Target, a bacterial VOC family protein: MRFSLKTKISTPIYDETLDFYKTLFGMSVVEEWDSPDDKGVILSFADGRDEAFIEIYYSSETHDFSGLSLQFKVEDLDSFCSTLPDELEKRGPVPRTWGSRYLYLKDPSGVSVIVYEGGN

Starting antibody Fv, heavy and light variable domains: VH: QVQLQQSGPELVRPGASVKMSCKASGYTDPLDDMHWVKQRPGQALEWIGMISDYFDETTLNQKFRGKATLNVDKSSNTAYMQLSSLTSEDSAVYYCAREEYPRDYWGQGTTLTVSS VL: DIQMTQSPASLSASVGETVTITCRASENIRSYLTWYQQKQGKSPQLLVYNAKKLAEGVPSRFSGSGSGTQFSLKINSLQPEDFGGYFCQHVYSTVRTFGGGTKLEVK

Folding the sequences together gives this model.
């Protein structure tokens, strides 16, 4: 049996959160809907893999995402960093004692986002 | 915006210990690290170490091992540094700092005077 | 530990001059170098990160350059507010090290 994973972010900060993942990670819209009281979009990576998705769902409620992080592995963290807008707030990249290097971001809805190289 | 408020000046005798604090106000991320820096009057900055509460991890400059102990109290959003076996060489301003590009955040400094 | 050799230790210059401060790392630190400015009696402030990126609010007369082991901070057309202390720091390894600092004084 093979699984895939979809992470759903319910947020009133819909457009900004959507743009964050599309712009920084090159994610593509694979499904989108806008009905009365039901608005969302499903994103996947541009390479067409069907294993990981992010859903942005409109909600008028704000949510507390502390303790959750979305972690994106890259092969070359310095190259990824070079693509970021200068004004984007970030911490690192920070070397960790287990050999990985971590870049810390925050999406507009308050979800912690880590981009890392090395390890799993 | 984060603000780092450090504890007030300390005057202590040689051989004693001192514990100073750095309280973060405003939004803070549980994944943040706190750095500590020493500066003697008219001298260079020295990196003391860093504590990561999330990873339960402390890294110290070799010069400060056995001298400095770093801790965090998450409930009060306060980092602590204890200095032991004080000598006149420990007389300095001590800063806490938190990295956040394209800016960083520094406390105002705590002045420690070790005097016999 | 990675050592940072900063030079010069002190520098006298006049308003309007261009100055350059250098840092050499004992090992390859890629671009993981920061520059700090410190005014007399004040906390340090971030000036440059990632070797070349200006911190928020830093005027364009400041520029950082270098990678690997050789790095420079250049200040074009010095202004009165630029006099003070400057420090480099590598942030490449888990143990960080500052350079010895440069005191920039008005001539």

The site lay mainly along target residues Asp86 to Trp98, a largely looped stretch rich in charged side chains. It also took in Asp78 on a helix and the strand residues Arg101, Tyr102, Tyr104, Lys106 and Glu117. Residues are numbered sequentially along each chain, without an antibody numbering scheme. All structures and effects here came from comparing computed models, and none was measured.

## Design 1

The variant with heavy Leu31→Phe and heavy Asp32→Tyr was predicted to bind on a par with the running best, at this point the starting antibody. Phe31 kept the leucine's backbone hydrogen bond to target Arg91 and its packing against target Tyr104, and also reached target Ser69 and Ser112. Tyr32 gave up the aspartate's salt bridge and only grazed target Arg91. The extra packing may have offset the lost charge pair, or neither may have mattered much. The mutations were not kept.

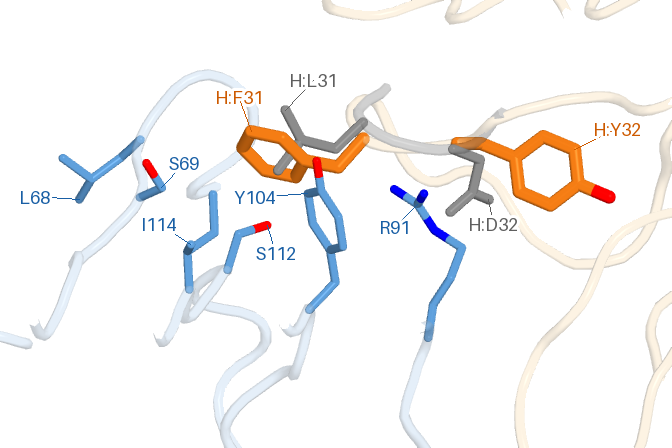
Heavy Leu31→Phe and Asp32→Tyr near target Ser69, Arg91, Tyr104 and Ser112, with old side chains in gray, new ones in orange and target residues in blue. These views use one predicted model apiece and draw its polar contacts as dashes; a bond that most other predictions lack is treated as absent in the text.

## Design 2

After heavy Ser52→Ile and light Tyr32→Phe, the modelled interface was far less stable, and both were dropped. The antibody could not be placed reliably, so only the old contacts offered clues. Heavy Ser52 in CDR-H2 had hydrogen-bonded to target Arg96. Light Tyr32 in CDR-L1 had hydrogen-bonded to target Asp78 while lying against Asp78, Pro93 and Arg101. Each mutation removed a hydroxyl, and either loss could have been responsible.

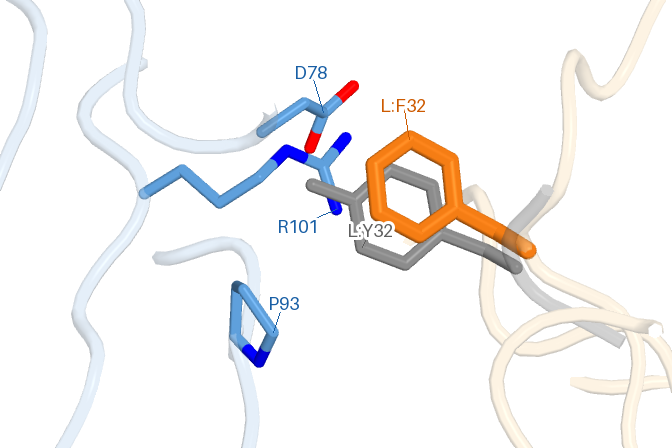
Light Tyr32→Phe by target Asp78, Pro93 and Arg101, with the variant laid onto the earlier design's pose.

## Design 3

With heavy Asp32→Tyr, heavy Asp56→Gly and light Thr94→Val, the binder was predicted to grip the target about the same. Heavy Tyr32 rested against target Arg91 in place of the salt bridge, and heavy position 56 made no lasting contact in either form. Light Val94, similar in shape to threonine, sat on the same target residues, Pro95 and Thr97. Elsewhere, heavy Glu99 lost its contacts with target Arg91 and Gly92. The starting antibody remained the running best.

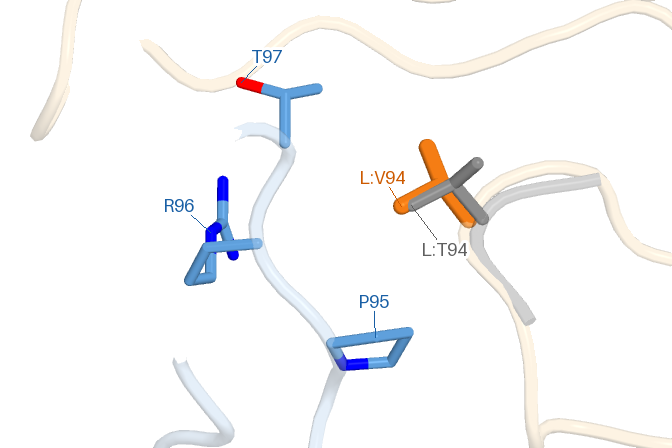
Light Thr94→Val beside target Pro95, Arg96 and Thr97.

## Design 4

The variant with heavy Tyr27→Trp, light Ser93→Ala and light Thr94→Val was expected to bind more strongly than the running best. Heavy Trp27 lost the tyrosine's hydrogen bond to target Lys106 and formed no stable contact of its own. Light Ala93, like the serine, only brushed target Pro95, while light Val94 now packed against target Arg96 as well as Pro95 and Thr97.

The contacts around target Arg91 also shifted. Heavy Asp33 and Glu100 settled against it, heavy Arg98 brought a like charge near it, and the heavy Asp32 salt bridge and Glu99 contacts disappeared. These changes did not clearly explain the gain, and Val94 had also been present in design 3 without one. All three mutations were carried forward as the new running best.

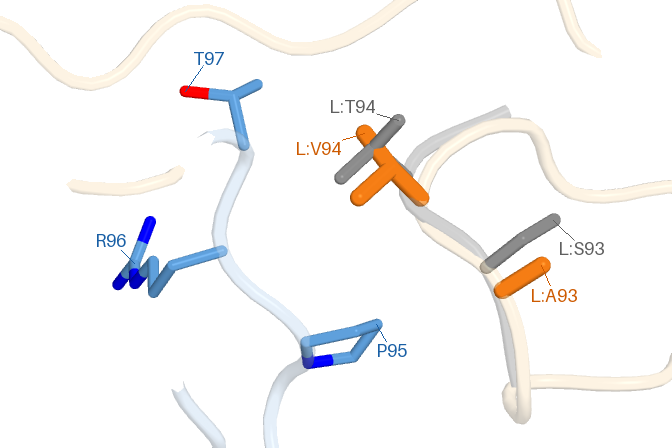
Light Thr94→Val and Ser93→Ala beside target Pro95, Arg96 and Thr97.

## Design 5

Heavy Asp32→Glu, heavy Phe55→Asn and light Tyr32→Arg left the predicted interface much less stable, with no dependable pose. Heavy Asp32 had been only marginally in contact with target Arg91, but the other mutations each removed a well-packed ring. Heavy Phe55 had lain against target Arg96, Trp98 and Tyr102, a surface that a small polar asparagine would cover poorly. An arginine at light 32 could in principle pair with target Asp78, but would also sit near the positive target Arg101. None of the three was retained.

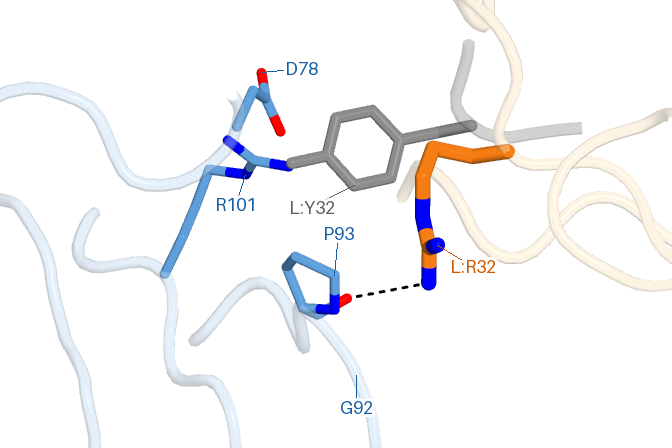
Light Tyr32→Arg near target Asp78, Gly92, Pro93 and Arg101.

## Design 6

With heavy Glu57→Lys and light Tyr32→Phe, the binder was predicted to grip the target far worse, and its position was again uncertain. Heavy Glu57 had packed against and hydrogen-bonded to target Thr97. Lysine reversed its charge close to target Arg96, which may have caused repulsion. Light Phe32 once more lacked the hydroxyl for target Asp78. The two effects could not be separated, and design 4 stayed in place.

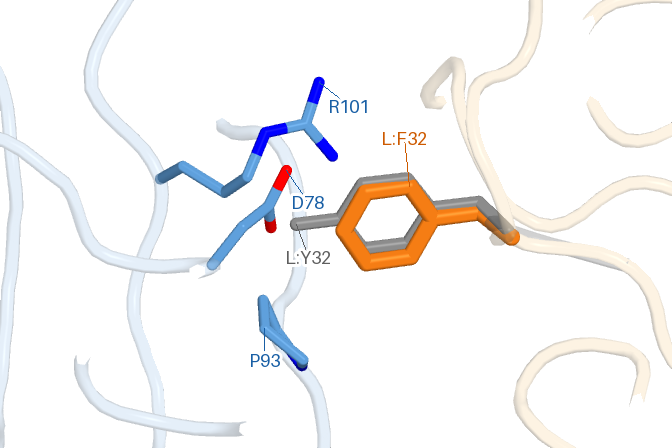
Light Tyr32→Phe near target Asp78, Pro93 and Arg101, shown with the variant superimposed on the earlier design's pose.

## Design 7

The variant with heavy Asp33→Asn and light Arg30→Val was expected to bind much more weakly than the running best. Heavy Asp33 had formed salt bridges with target Arg91 and Arg96, whereas the neutral asparagine hydrogen-bonded to Arg96 and leaned on target Val94. Light Arg30 had paired with target Asp78 and Glu117, and valine made no sustained contact. Light Tyr92 also lost its hold on target Arg101.

Heavy Asp29, Asp32 and Glu100 picked up salt bridges to the target arginines, but these apparently could not replace the original pairs. Both mutations were discarded.

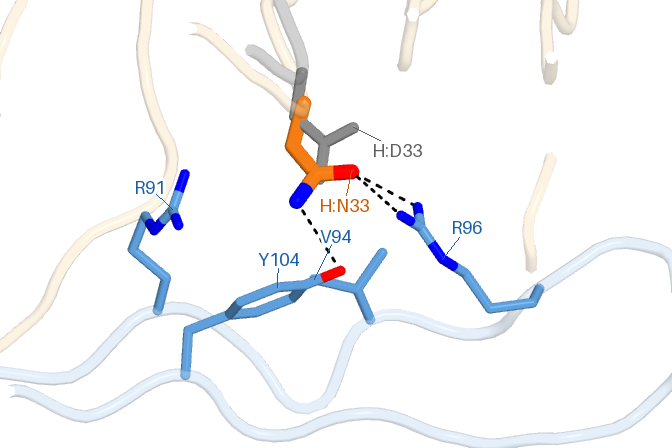
Heavy Asp33→Asn among target Arg91, Val94, Arg96 and Tyr104.

## Design 8

The computed interface after heavy Tyr101→Val and light Tyr32→Phe was far less stable, and neither was kept. Heavy Val101 in CDR-H3 preserved the backbone-to-backbone hydrogen bond with target Lys90, but packed on that lysine instead of target Gly92. Light Phe32 still lay against target Pro93 and Arg101, yet lost both the hydrogen bond and the packing with target Asp78. This mutation had now accompanied large losses with three different partners, which suggested that the Asp78 bond mattered, although Phe32 was never tested alone.

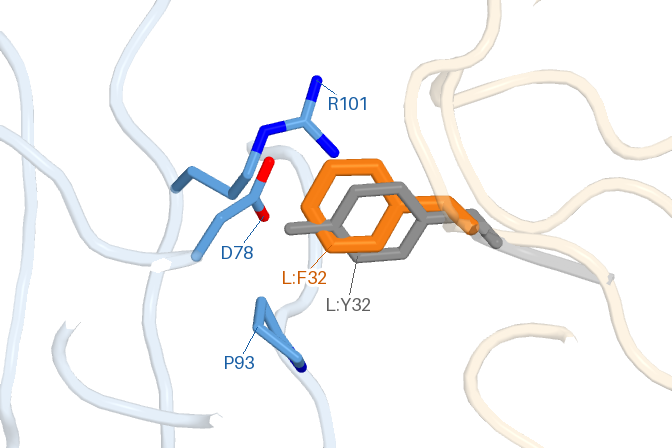
Light Tyr32→Phe with target Asp78, Pro93 and Arg101.

## Design 9

With heavy Ser52→Glu and light Arg30→Asn, the binder's predicted grip was much worse. Heavy Glu52 gained a salt bridge to target Arg96, and heavy Asp32 regained one to target Arg91. However, heavy Phe55 lost its packing with target Arg96 and Tyr102, perhaps crowded by the glutamate. Light Asn30, shorter than arginine and uncharged, hardly reached target Asp78 and lost Glu117 altogether. As in design 7, new salt bridges elsewhere did not rescue a variant lacking light Arg30. The running best was unchanged.

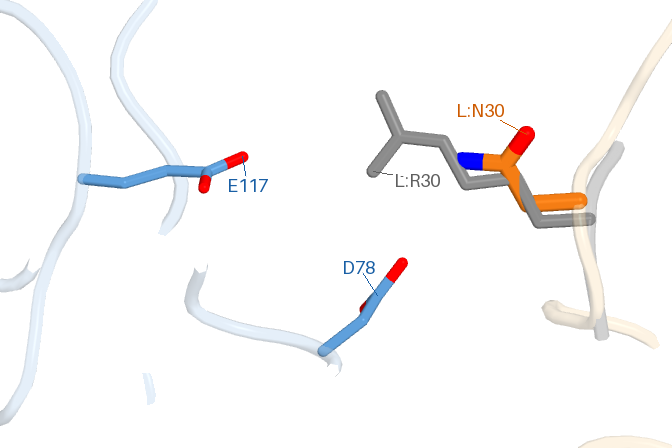
Light Arg30→Asn facing target Asp78 and Glu117.

## Design 10

The variant with heavy Asp32→Gln, heavy Glu99→Gln and light Val94→Trp was predicted to bind far more weakly than the running best, and was set aside. Heavy Gln32 hydrogen-bonded to target Arg91, while heavy position 99 stayed at the fringe of that residue. Light Trp94 kept contact with target Arg96 and Thr97 but lost Pro95. New contacts from heavy Tyr54 to target Ser69 and Ile114, and from light Tyr49 to target Lys90, suggested a shifted fit. The bulky indole may have caused this, though removing negative charge near target Arg91 could also have hurt.

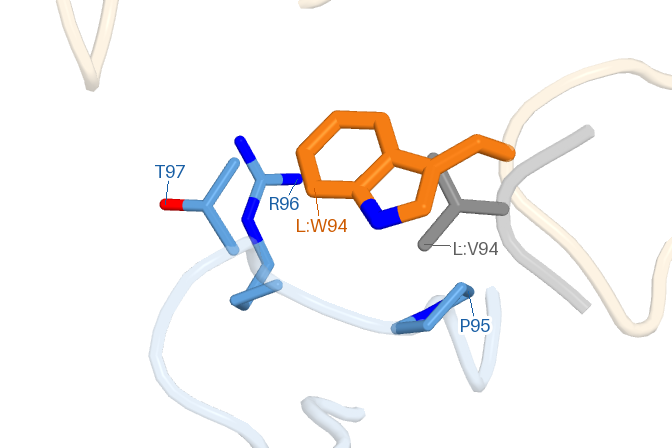
Light Val94→Trp against target Pro95, Arg96 and Thr97.

## Design 11

After heavy Phe55→Tyr and light Tyr32→His, the modelled interface was more stable. Heavy Tyr55 stayed against target Arg96 and Trp98, exchanged target Tyr102 for Tyr104 as a packing partner, and added a hydrogen bond to Tyr104. Light His32 preserved the hydrogen bond to target Asp78 and the packing with Asp78, Pro93 and Arg101. Like tyrosine, histidine offers a flat ring that can donate a hydrogen bond, a combination that phenylalanine and arginine lack.

Heavy Asp32 also recovered its salt bridge with target Arg91, and light Arg96 came to rest on target Pro95. The new bond to target Tyr104 was a plausible source of the gain, but neither mutation was isolated. Both went forward as the new running best.

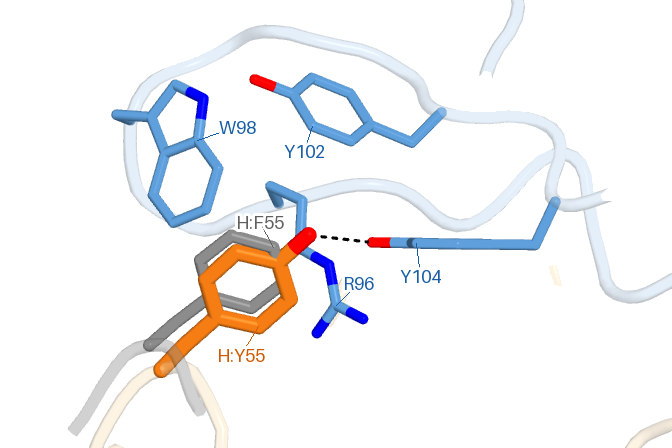
Heavy Phe55→Tyr among target Arg96, Trp98, Tyr102 and Tyr104.

## Design 12

With heavy Asp32→Tyr, heavy Tyr55→Phe and light His32→Tyr, the binder was predicted to grip the target worse. The last two mutations reversed design 11. Heavy Phe55 lost all contact with target Tyr104, and heavy Tyr32 only skimmed target Arg91 where aspartate had formed a salt bridge. Light Tyr32 made the same contacts as histidine, so the heavy-chain losses seemed the likelier cause. Design 11 remained the running best.

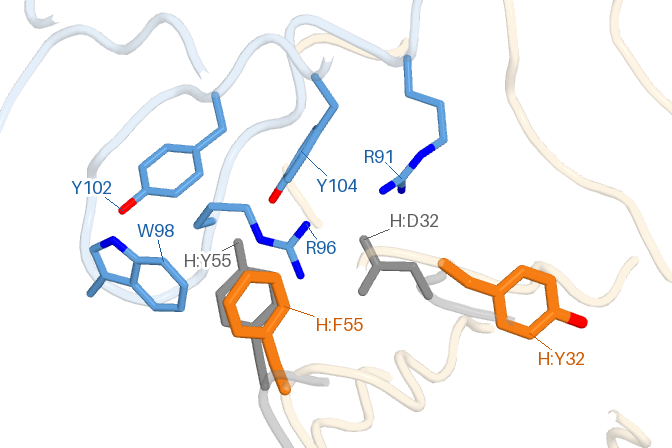
Heavy Tyr55→Phe and Asp32→Tyr near target Arg91, Arg96, Trp98, Tyr102 and Tyr104.

## Design 13

The variant with heavy Tyr101→Glu and light Tyr49→Asp was expected to bind more weakly than the running best. Heavy Glu101 kept the backbone bond to target Lys90 and added a salt bridge to it, but no longer covered target Gly92. Light Tyr49, a framework residue, had hydrogen-bonded to the backbone of target Asp86. Aspartate lost that contact, probably because it was too short and unsuited to an acidic neighbour. Light His32 also slipped off target Pro93. The added charge pair apparently did not make up for these losses, and the mutations were dropped.

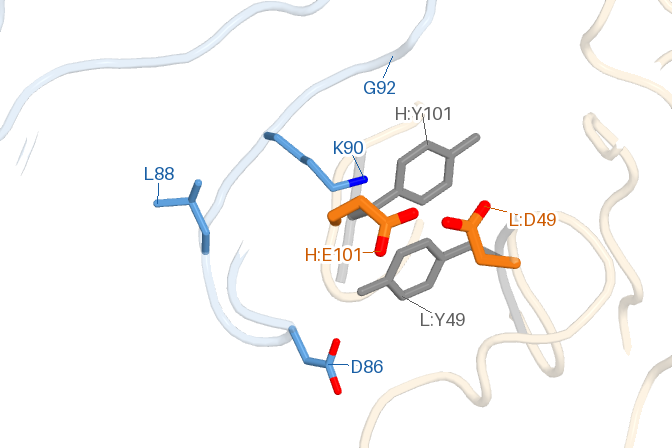
Heavy Tyr101→Glu and light Tyr49→Asp along target Asp86, Leu88, Lys90 and Gly92.

## Design 14

The predicted interface after heavy Asp33→Asn and heavy Thr59→Pro was far less stable, and no trustworthy pose emerged. Asparagine again removed the charge that had paired with target Arg91 and Arg96. Heavy Thr59 had scarcely met target Thr97, but proline could have distorted the backbone at the end of CDR-H2. Together with design 7, this pointed to a need for the heavy Asp33 charge without proving it. Neither mutation was kept.

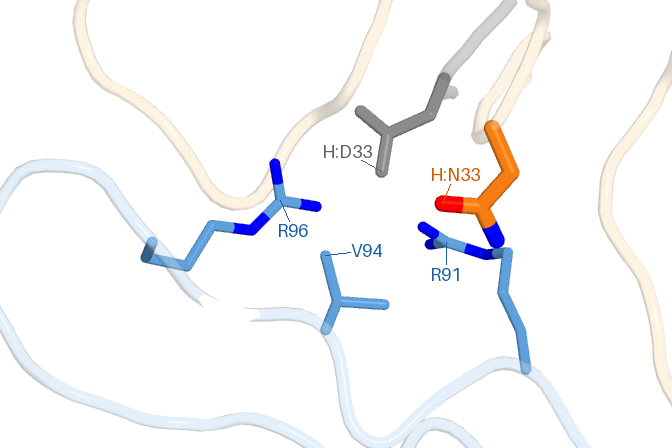
Heavy Asp33→Asn near target Arg91, Val94 and Arg96, with the variant placed on the earlier design's pose.

## Overall best

Design 11 was the best overall, with a confidently modelled interface and stronger predicted binding than the start. It carried heavy Tyr27→Trp and Phe55→Tyr, with light Tyr32→His, Ser93→Ala and Thr94→Val.

Final sequence: VH: QVQLQQSGPELVRPGASVKMSCKASGWTDPLDDMHWVKQRPGQALEWIGMISDYYDETTLNQKFRGKATLNVDKSSNTAYMQLSSLTSEDSAVYYCAREEYPRDYWGQGTTLTVSS VL: DIQMTQSPASLSASVGETVTITCRASENIRSHLTWYQQKQGKSPQLLVYNAKKLAEGVPSRFSGSGSGTQFSLKINSLQPEDFGGYFCQHVYAVVRTFGGGTKLEVK

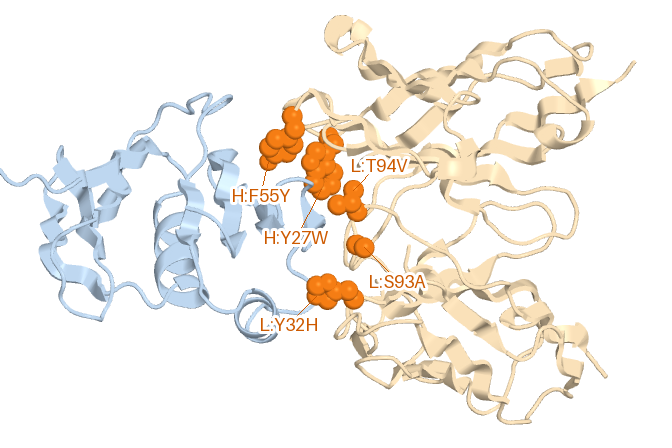
The whole final complex, with the target in pale blue, the binder in pale orange and side chains that differ from the start as orange spheres.

## What the predictions favored

Because mutations always came in groups, these preferences were inferred from recurring patterns. The predictions favored opposite charges at two places: an aspartate at heavy 33 for target Arg91 and Arg96, and an arginine at light 30 for target Asp78 and Glu117. Light 32 did best with a ring able to donate a hydrogen bond to target Asp78, either histidine or tyrosine. Heavy 55 suited an aromatic against target Arg96 and Trp98, preferably a tyrosine that also bonded to target Tyr104. Light 94 suited a compact side chain such as valine over target Pro95 to Thr97.

The best design also retained heavy Tyr101 and light Tyr49 along the target's Asp86 to Gly92 loop, with serine at heavy 52 and glutamate at heavy 57. Heavy 32 was more forgiving, though its aspartate paired with target Arg91 in the final model. The predictions argued against neutralizing heavy Asp33 or light Arg30, putting phenylalanine or arginine at light 32, adding bulk at heavy 52 or light 94, and giving up established contacts for a new salt bridge.